# Reading a nanobody interface, mutant by mutant

The target is a predicted URI-domain endonuclease from Bacteroidota, or possibly one domain of it: MCYCYILYSESLDKYYIGHSCESLQERLRKHLSNHKGFTSKAKDWIIIYFENFNSKIEAYKREREIKAWKSKSKIQKLIGEINQIEHPDL

The starting binder is a nanobody: QVQLQESGGGLVQPGGSLRLSCAASGFDFELYFMYWVRQAPEKGLEWVSTIFPFPLRTYYKDSVKGRFTVSRDNAKNTLYLQMNSLKPEDAAQYYCAAGQGISYSGAAYRGQGTQVTVSS

In silico complex, binder last:
């Protein structure tokens, strides 16, 4: 089982898109402990969305597709209008 | 063969309390975002609360914040909603739901619901 996932940081107000064939819990732990790369810029990353795939290739294709949008609003539409949660403690 | 079965609804007076339960089966409960949503007569579905699979975080509609508490027991595959200080506007059919993101609008599964009635 592989995943395409989206992280959100409230402190940065930014999204990160990744893929993994590890458990999502382990993948998040590694992001929160890393010292380099984009996700090292905050310590409040949470997984706000994921999709399942049978292969790493399909998960990677989905990651590339979402990254190519270069659009915060398209990501928000995908994850289901996050603003409807009335300012969650993200 | 996913099943979500709500229970614990009933009739209470304003200011009273109820605890809703949602028994889940047929999916890896511990990996899913879980939600409570509600529907009053002649109204659309209204999001009430979300609880994360990990890390454990909870979010509430502003009008219920401080009165409602969502929780989950992964060992029992059960979602709960403790509702305190109930108001007439809380009367609705309450549904539990499960999905892969923070918003219930992307929810994959929803139960049949349990009725909460608030009247003096």
């Amino acid at each position: 089982m592989c995943y395409c996932y989206i992280l959100y940081s409230e402190s940065l107000d930014k999204y990160y898109i990744g893929h993994s064939c590890e458990s999502l819990q382990e993948r998040l732990r590694k992001h929160l402990s890393n010292h380099k790369g984009f996700t090292s810029k905050a310590k409040d990353w949470i997984i706000i969305y994921f999709e399942n795939f049978n292969s790493k290739i399909e998960a990677y294709k989905r990651e590339r597709e979402i990254k190519a949008w270069k659009s915060k609003s398209k990501i928000q539409k995908l994850i289901g209008e996050i603003n409807q949660i009335e300012h969650p403690d993200l | 063969q996913v099943q979500l079965q709500e229970s614990g609804g009933g009739l209470v007076q304003p200011g009273g309390s109820l605890r809703l339960s949602c028994a889940a089966s047929g999916f890896d409960f511990e990996l899913y975002f879980m939600y409570w949503v509600r529907q009053a007569p002649e109204k659309g579905l209204e999001w009430v609360s979300t609880i994360f699979p990990f890390p454990l975080r909870t979010y509430y509609k502003d009008s219920v914040k401080g009165r409602f508490t969502v929780s989950r027991d992964n060992a029992k595959n059960t979602l709960y909603l403790q509702m305190n200080s109930l108001k007439p506007e809380d009367a609705a059919q309450y549904y539990c739901a499960a999905g892969q993101g923070i918003s219930y609008s992307g929810a994959a599964y929803r139960g049949q619901g349990t009725q909460v009635t608030v009247s003096s």

The site centres on a largely hydrophobic target strand carrying Ile46, Ile47, Ile48 and Phe50, which all three binding loops (CDRs) reach. The nanobody also meets a target helix at Leu24 and Gln25, and the target's C-terminal stretch from Gly80 onward. Numbering is sequential along each chain rather than by an antibody scheme, and residues belong to the binder unless assigned to the target.

All structures and binding outcomes here are computed, not measured. Each mutant is built on and compared with the reference, the best design so far.

## 1. Y59F

If Y59F goes into CDR2, is the complex more or less stable?

Prediction: About equally stable. Tyr59 lies against target Ile85, Pro88 and Asp89. Without the hydroxyl, the ring keeps only target Pro88, and Ile102 loses target Ile85, so these contacts seem to matter little. The reference stays.

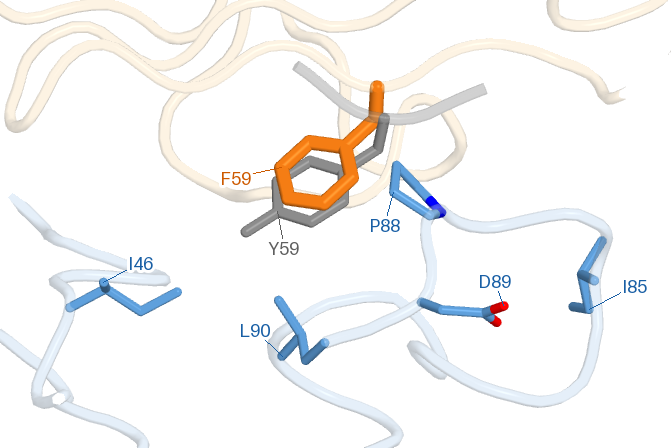
Y59F near target Ile85, Pro88 and Asp89, with the old side chain gray, the new one orange and target residues blue. Here and below, any dashes link polar atoms that lie close in one sampled model; the text counts only contacts that most of the models share.

## 2. R57K and Q100Y

Is binding preserved with R57K in CDR2 and Q100Y in CDR3?

Prediction: No, it's reduced. In the reference, Arg57 rests against target Ile46, and Gln100 shares a backbone hydrogen bond with target Phe50. The mutant cannot be placed reliably, so its contacts cannot tell us which replacement is responsible. Neither is kept.

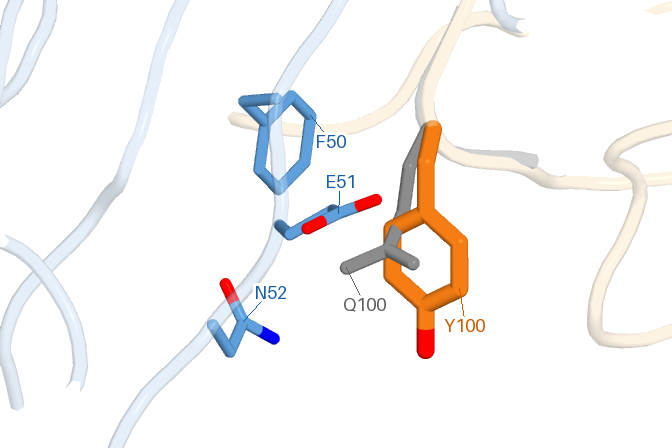
Q100Y beside target Phe50, Glu51 and Asn52.

## 3. R57K

How does R57K alone compare with the reference?

Prediction: It binds much as the reference does. Lysine, also long and positive, keeps the contact with target Ile46. This points to Q100Y, alone or in combination, as the trouble in mutant 2. Arg57 stays.

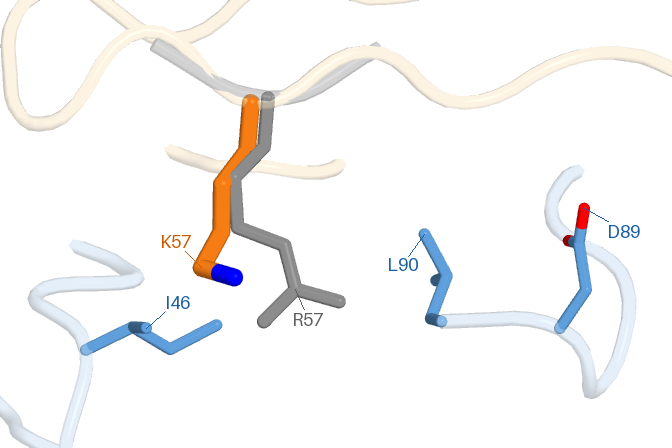
R57K near target Ile46, Asp89 and Leu90.

## 4. Q100N

What is the verdict on Q100N: tighter, looser or the same?

Prediction: About the same. The shorter amide keeps the backbone pairing with target Phe50 and adds a hydrogen bond to that residue's backbone. However, the binder shifts and Ile102 loses target Ile85, perhaps offsetting the gain. Gln100 stays.

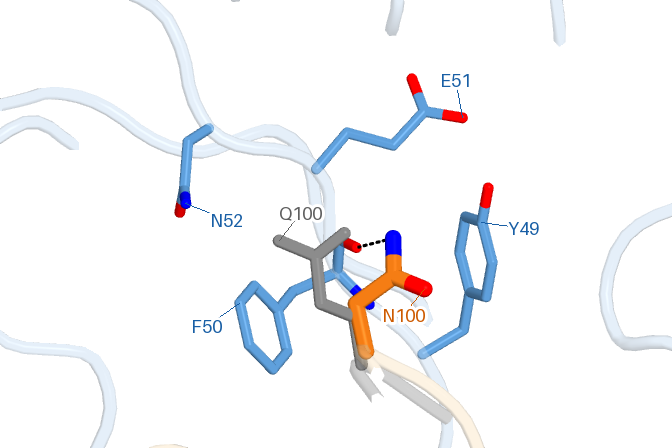
Q100N alongside target Tyr49 to Asn52.

## 5. F33L and I102W

With F33L in CDR1 and I102W in CDR3, is the complex more or less stable?

Prediction: Less stable. Phe33 covers target Ile48 and Phe50, while Ile102 meets target Ile48 with both side chain and backbone. The mutant has no convincing binding position. Leucine may cover too little or tryptophan may crowd the strand, but we cannot separate them. Both are dropped.

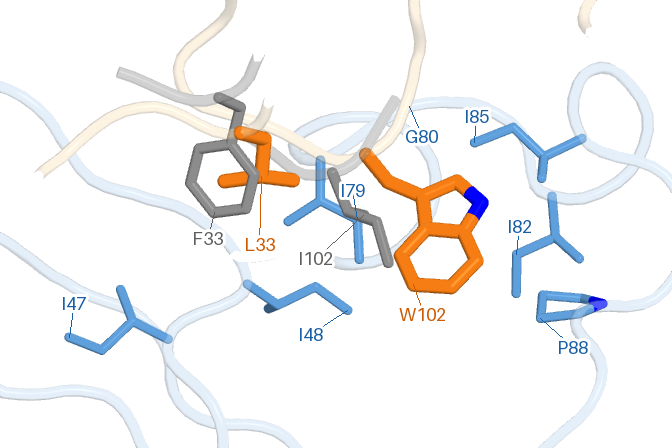
I102W and F33L, with target Ile47, Ile48, Ile79 and Ile82.

## 6. L31I

Is binding preserved with L31I in CDR1?

Prediction: Preserved and improved. Leu31 only grazes target Phe50, whereas isoleucine settles against target Tyr3 and Phe50. The binder repositions, bringing Tyr32 onto target Phe50 too. Branching nearer the backbone seems to suit this aromatic patch, and this mutant becomes the reference.

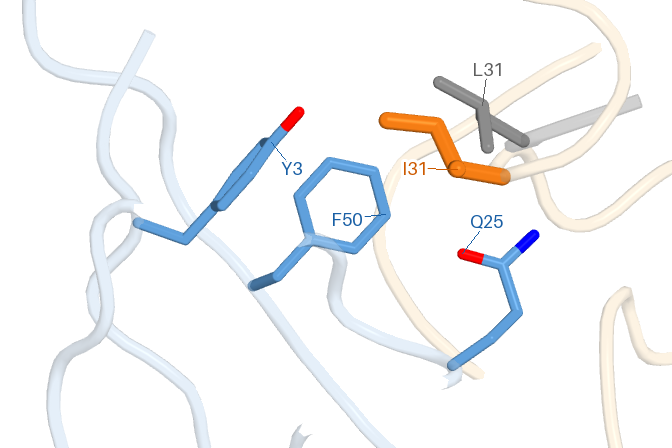
L31I near target Tyr3 and Phe50.

## 7. F54S

How does F54S, in CDR2, compare with the reference?

Prediction: It binds more weakly. Phe54 spans target Leu24, Gln25 and Leu28 on the helix and target Ile47 on the strand. With serine, no dependable complex emerges, plausibly because a small polar group cannot cover this mostly nonpolar surface. Phe54 stays.

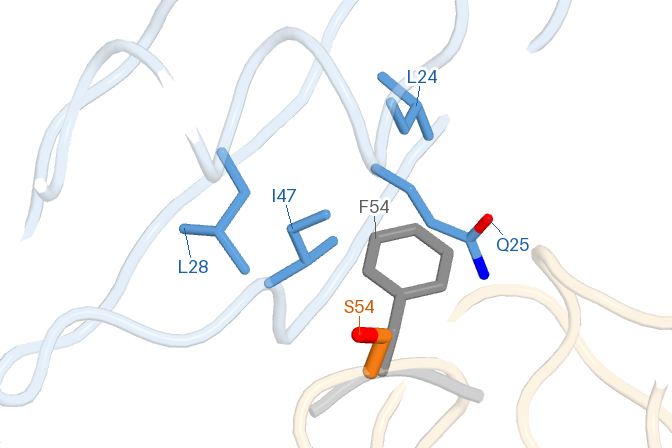
F54S with target Leu24, Gln25, Leu28 and Ile47.

## 8. F54H

And F54H: tighter, looser or the same?

Prediction: Looser. Histidine still reaches target Gln25 and Leu28 but loses target Leu24 and Ile47. A new hydrogen bond from Tyr32 to target Asn52 does not compensate. Taken with serine, this suggests that the position needs hydrophobic bulk, so we keep phenylalanine.

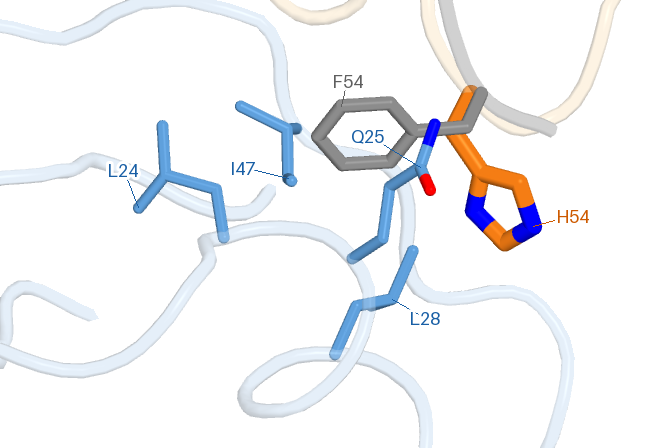
F54H with target Leu24, Gln25, Leu28 and Ile47.

## 9. Y59K

If Y59K goes in, is the complex more or less stable?

Prediction: About equally stable. In this reference Tyr59 has no lasting contact with the target, and lysine finds none either. As in mutant 1, the position looks tolerant. The reference is unchanged.

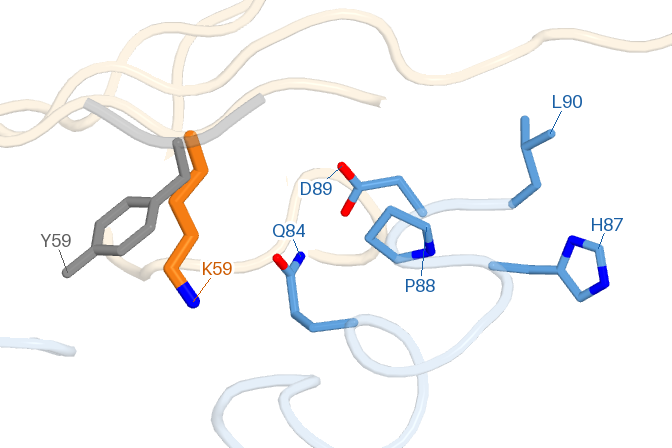
Y59K near target His87 to Leu90.

## 10. G101Y

Is binding preserved with G101Y in CDR3?

Prediction: No, it's greatly reduced. Gly101 only brushes target Ile48 and Tyr49, yet tyrosine leaves the binder without a credible placement. Both neighbours hydrogen-bond to the target strand, so glycine's small size or backbone freedom may permit that close approach. Gly101 stays.

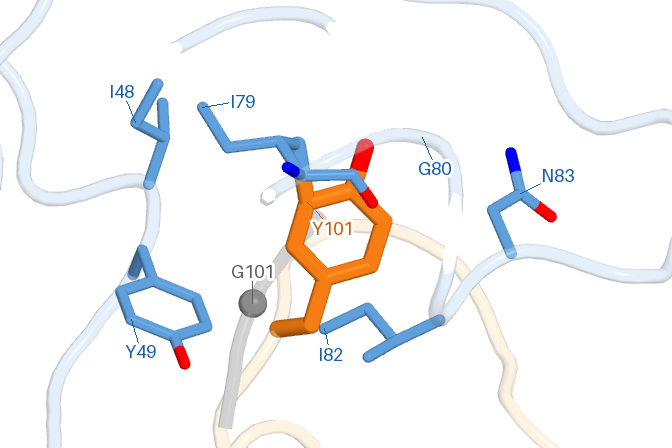
G101Y with target Ile48, Tyr49, Ile79 and Gly80.

## 11. S103Y

How does S103Y, further along CDR3, compare with the reference?

Prediction: It binds more tightly. Serine meets only target Gly80, while tyrosine also reaches target Ile79, Glu81, His87 and Pro88. The broad ring probably gives the target's tail a surface to settle against.

Elsewhere, Trp47 gains target His87, Ile102 gains target Leu90, and Lys61 forms a salt bridge with target Glu86, although Arg57 leaves target Ile46. The reference now carries L31I and S103Y.

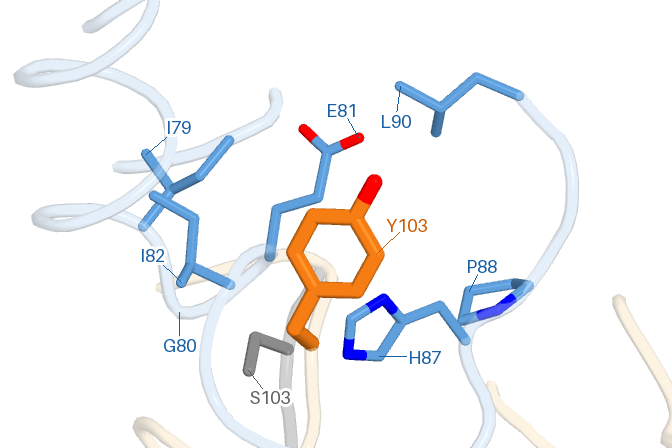
S103Y among target Ile79, Gly80, Glu81, His87 and Pro88.

## 12. F52L and Y104A

What is the verdict on F52L in CDR2 with Y104A in CDR3: tighter, looser or the same?

Prediction: Much tighter. Leu52 touches target Ile46 more lightly than Phe52 does, and neither residue at 104 holds a consistent contact. Tyr103 gains target Leu90, but the contacts hardly explain so large a change, and neither replacement can take the credit alone. Both join the reference.

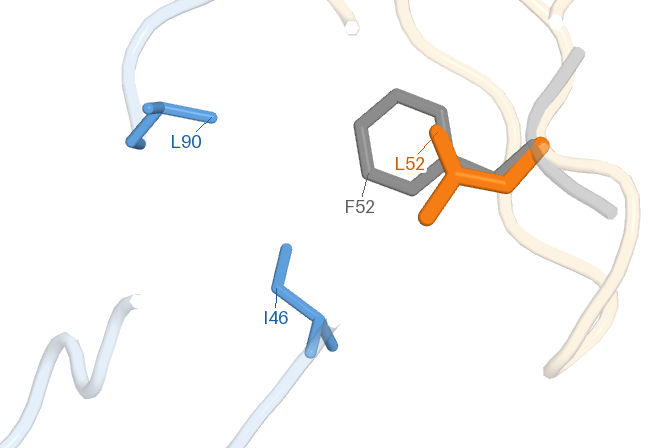
F52L near target Ile46 and Leu90.

## 13. A104Q

If A104Q goes in, is the complex more or less stable?

Prediction: About equally stable. Alanine has no regular partner, while Gln104 makes a backbone hydrogen bond with target Gln84. Such a bond may gain little if it merely replaces one with water. Ala104 stays.

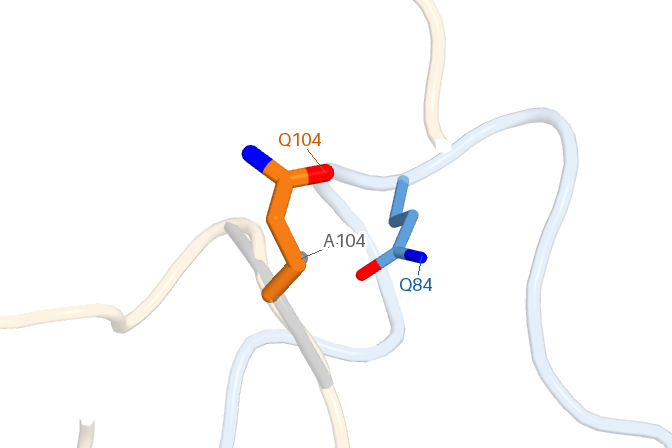
A104Q beside target Gln84.

## 14. F33G

Is binding preserved with F33G in CDR1?

Prediction: No, it's sharply reduced. Glycine gives up the ring's contacts with target Ile48 and Phe50. Hydrogen bonds from Gln100 to target Asn52 and from Tyr103 to target Glu81 also disappear, suggesting that Phe33 both covers the strand and steadies CDR3. We keep it.

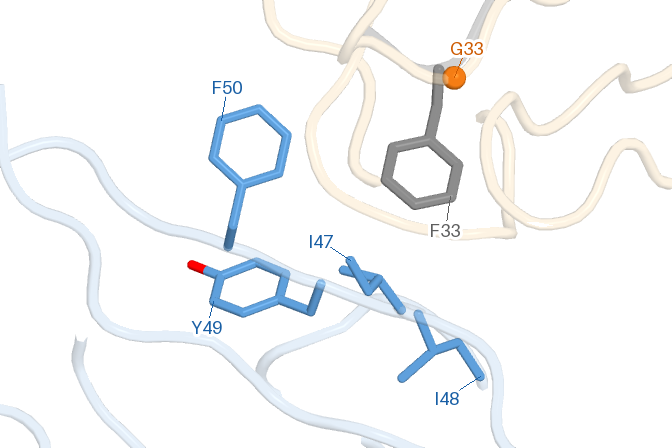
F33G against target Ile47 to Phe50.

## 15. I31L and S105P

How does I31L in CDR1 with S105P in CDR3 compare with the reference?

Prediction: It binds more weakly. Leu31 retains only faint contact with target Tyr3 and Phe50. Ser105 hydrogen-bonds to the backbone of target Gly80 and lies against target Asn83, whereas proline, which cannot donate a hydrogen bond, just skims target Ile85. Tyr103 also loses its bond to target Glu81. Mutant 6 suggests that leucine contributes, but proline's share is unknown. Neither is kept.

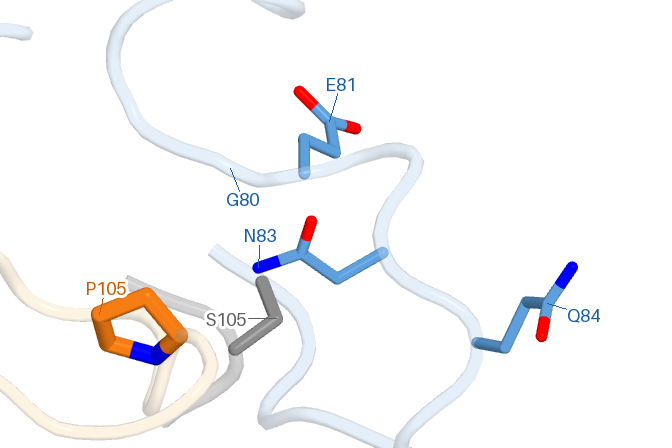
S105P near target Gly80, Glu81 and Asn83.

## 16. I102T and S105I

What about I102T with S105I, both in CDR3: tighter, looser or the same?

Prediction: Much looser. The smaller, polar threonine loses Ile102's backbone bond to target Ile48 and its packing against target Ile48 and Leu90, leaving only glancing contacts. Ile105 loses serine's hold on target Gly80 and Asn83. The binder moves, and the salt bridge from Lys61 to target Glu86 is among the further losses. Either replacement could be unseating the loop, and both are dropped.

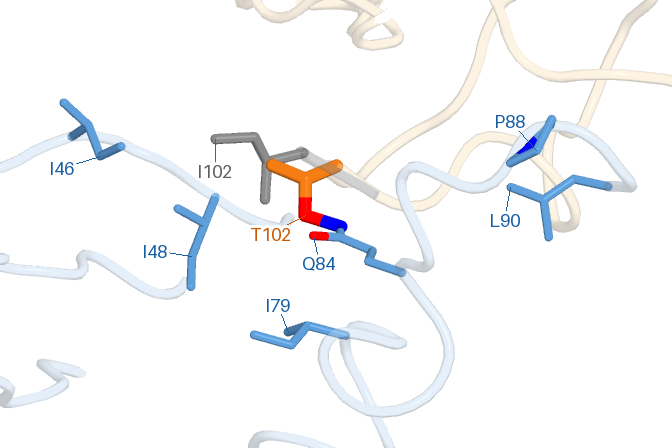
I102T with target Ile48, Ile79 and Leu90.

## 17. G101F

If G101F goes in, is the complex more or less stable?

Prediction: Far less stable. The ring makes fuller contact with target Tyr49 than glycine does, but Trp47, Tyr59 and Ile102 lose target Glu86, Pro88 and Leu90, respectively. As with tyrosine, bulk here appears to disturb the wider fit. Gly101 stays.

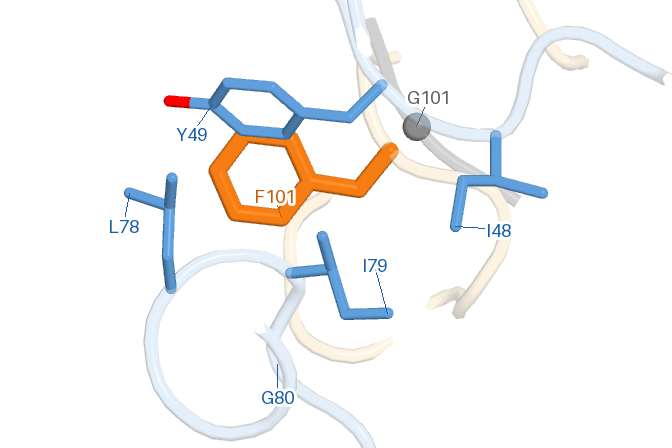
G101F with target Ile48, Tyr49, Leu78 and Ile79.

## 18. Q100P

Is binding preserved with Q100P?

Prediction: Yes, essentially preserved. Proline keeps the backbone bond with target Phe50, presumably through its carbonyl, and adds contact with target Tyr49. Glutamine's bond to target Asn52 goes, as does Tyr103's contact with target Leu90. The backbone seems to matter more here than the side-chain amide. The reference stands.

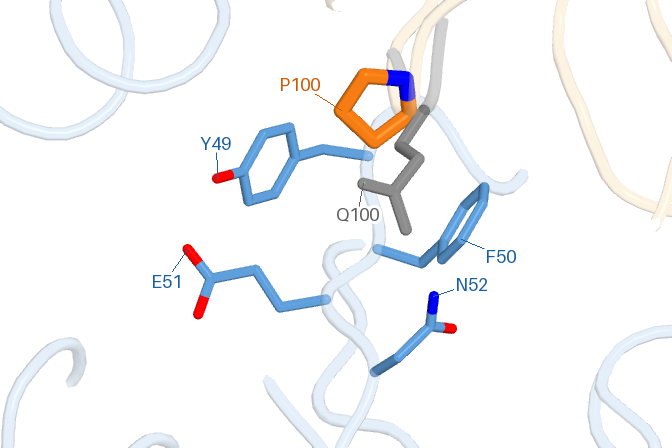
Q100P alongside target Tyr49 to Asn52.

## What does this target want?

The best design is mutant 12, which carries L31I, F52L, S103Y and Y104A and is predicted to bind far better than the start.

Its sequence is: QVQLQESGGGLVQPGGSLRLSCAASGFDFEIYFMYWVRQAPEKGLEWVSTILPFPLRTYYKDSVKGRFTVSRDNAKNTLYLQMNSLKPEDAAQYYCAAGQGIYASGAAYRGQGTQVTVSS

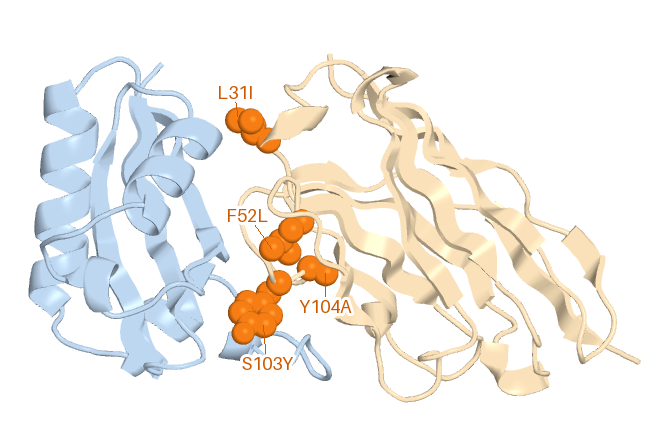
The final complex, with the target pale blue, the binder pale orange and side chains that differ from the start as orange spheres.

The predictions favor hydrophobic cover for the target's strand and helix: branched Ile31 against target Tyr3 and Phe50, aromatic Phe33 over target Ile48 and Phe50, and Phe54 between target Leu24, Leu28 and Ile47. They also favor backbone pairing from positions 100 and 102 to the strand, with glycine between them. Position 100 accepts glutamine, asparagine or proline.

Toward the target's tail, they favor a broad tyrosine ring at 103, accompanied by framework contacts from Trp47 and Lys61. Nonpolar Ile102, hydrogen-bonding Ser105 and the smaller Leu52 with Ala104 also look preferable, though that evidence comes from paired replacements. Positions 57 and 59 tolerate the single replacements tried.

The predictions argue against aromatic bulk at 101 and probably at 100, small or polar residues at 54, and removing the side chain at 33.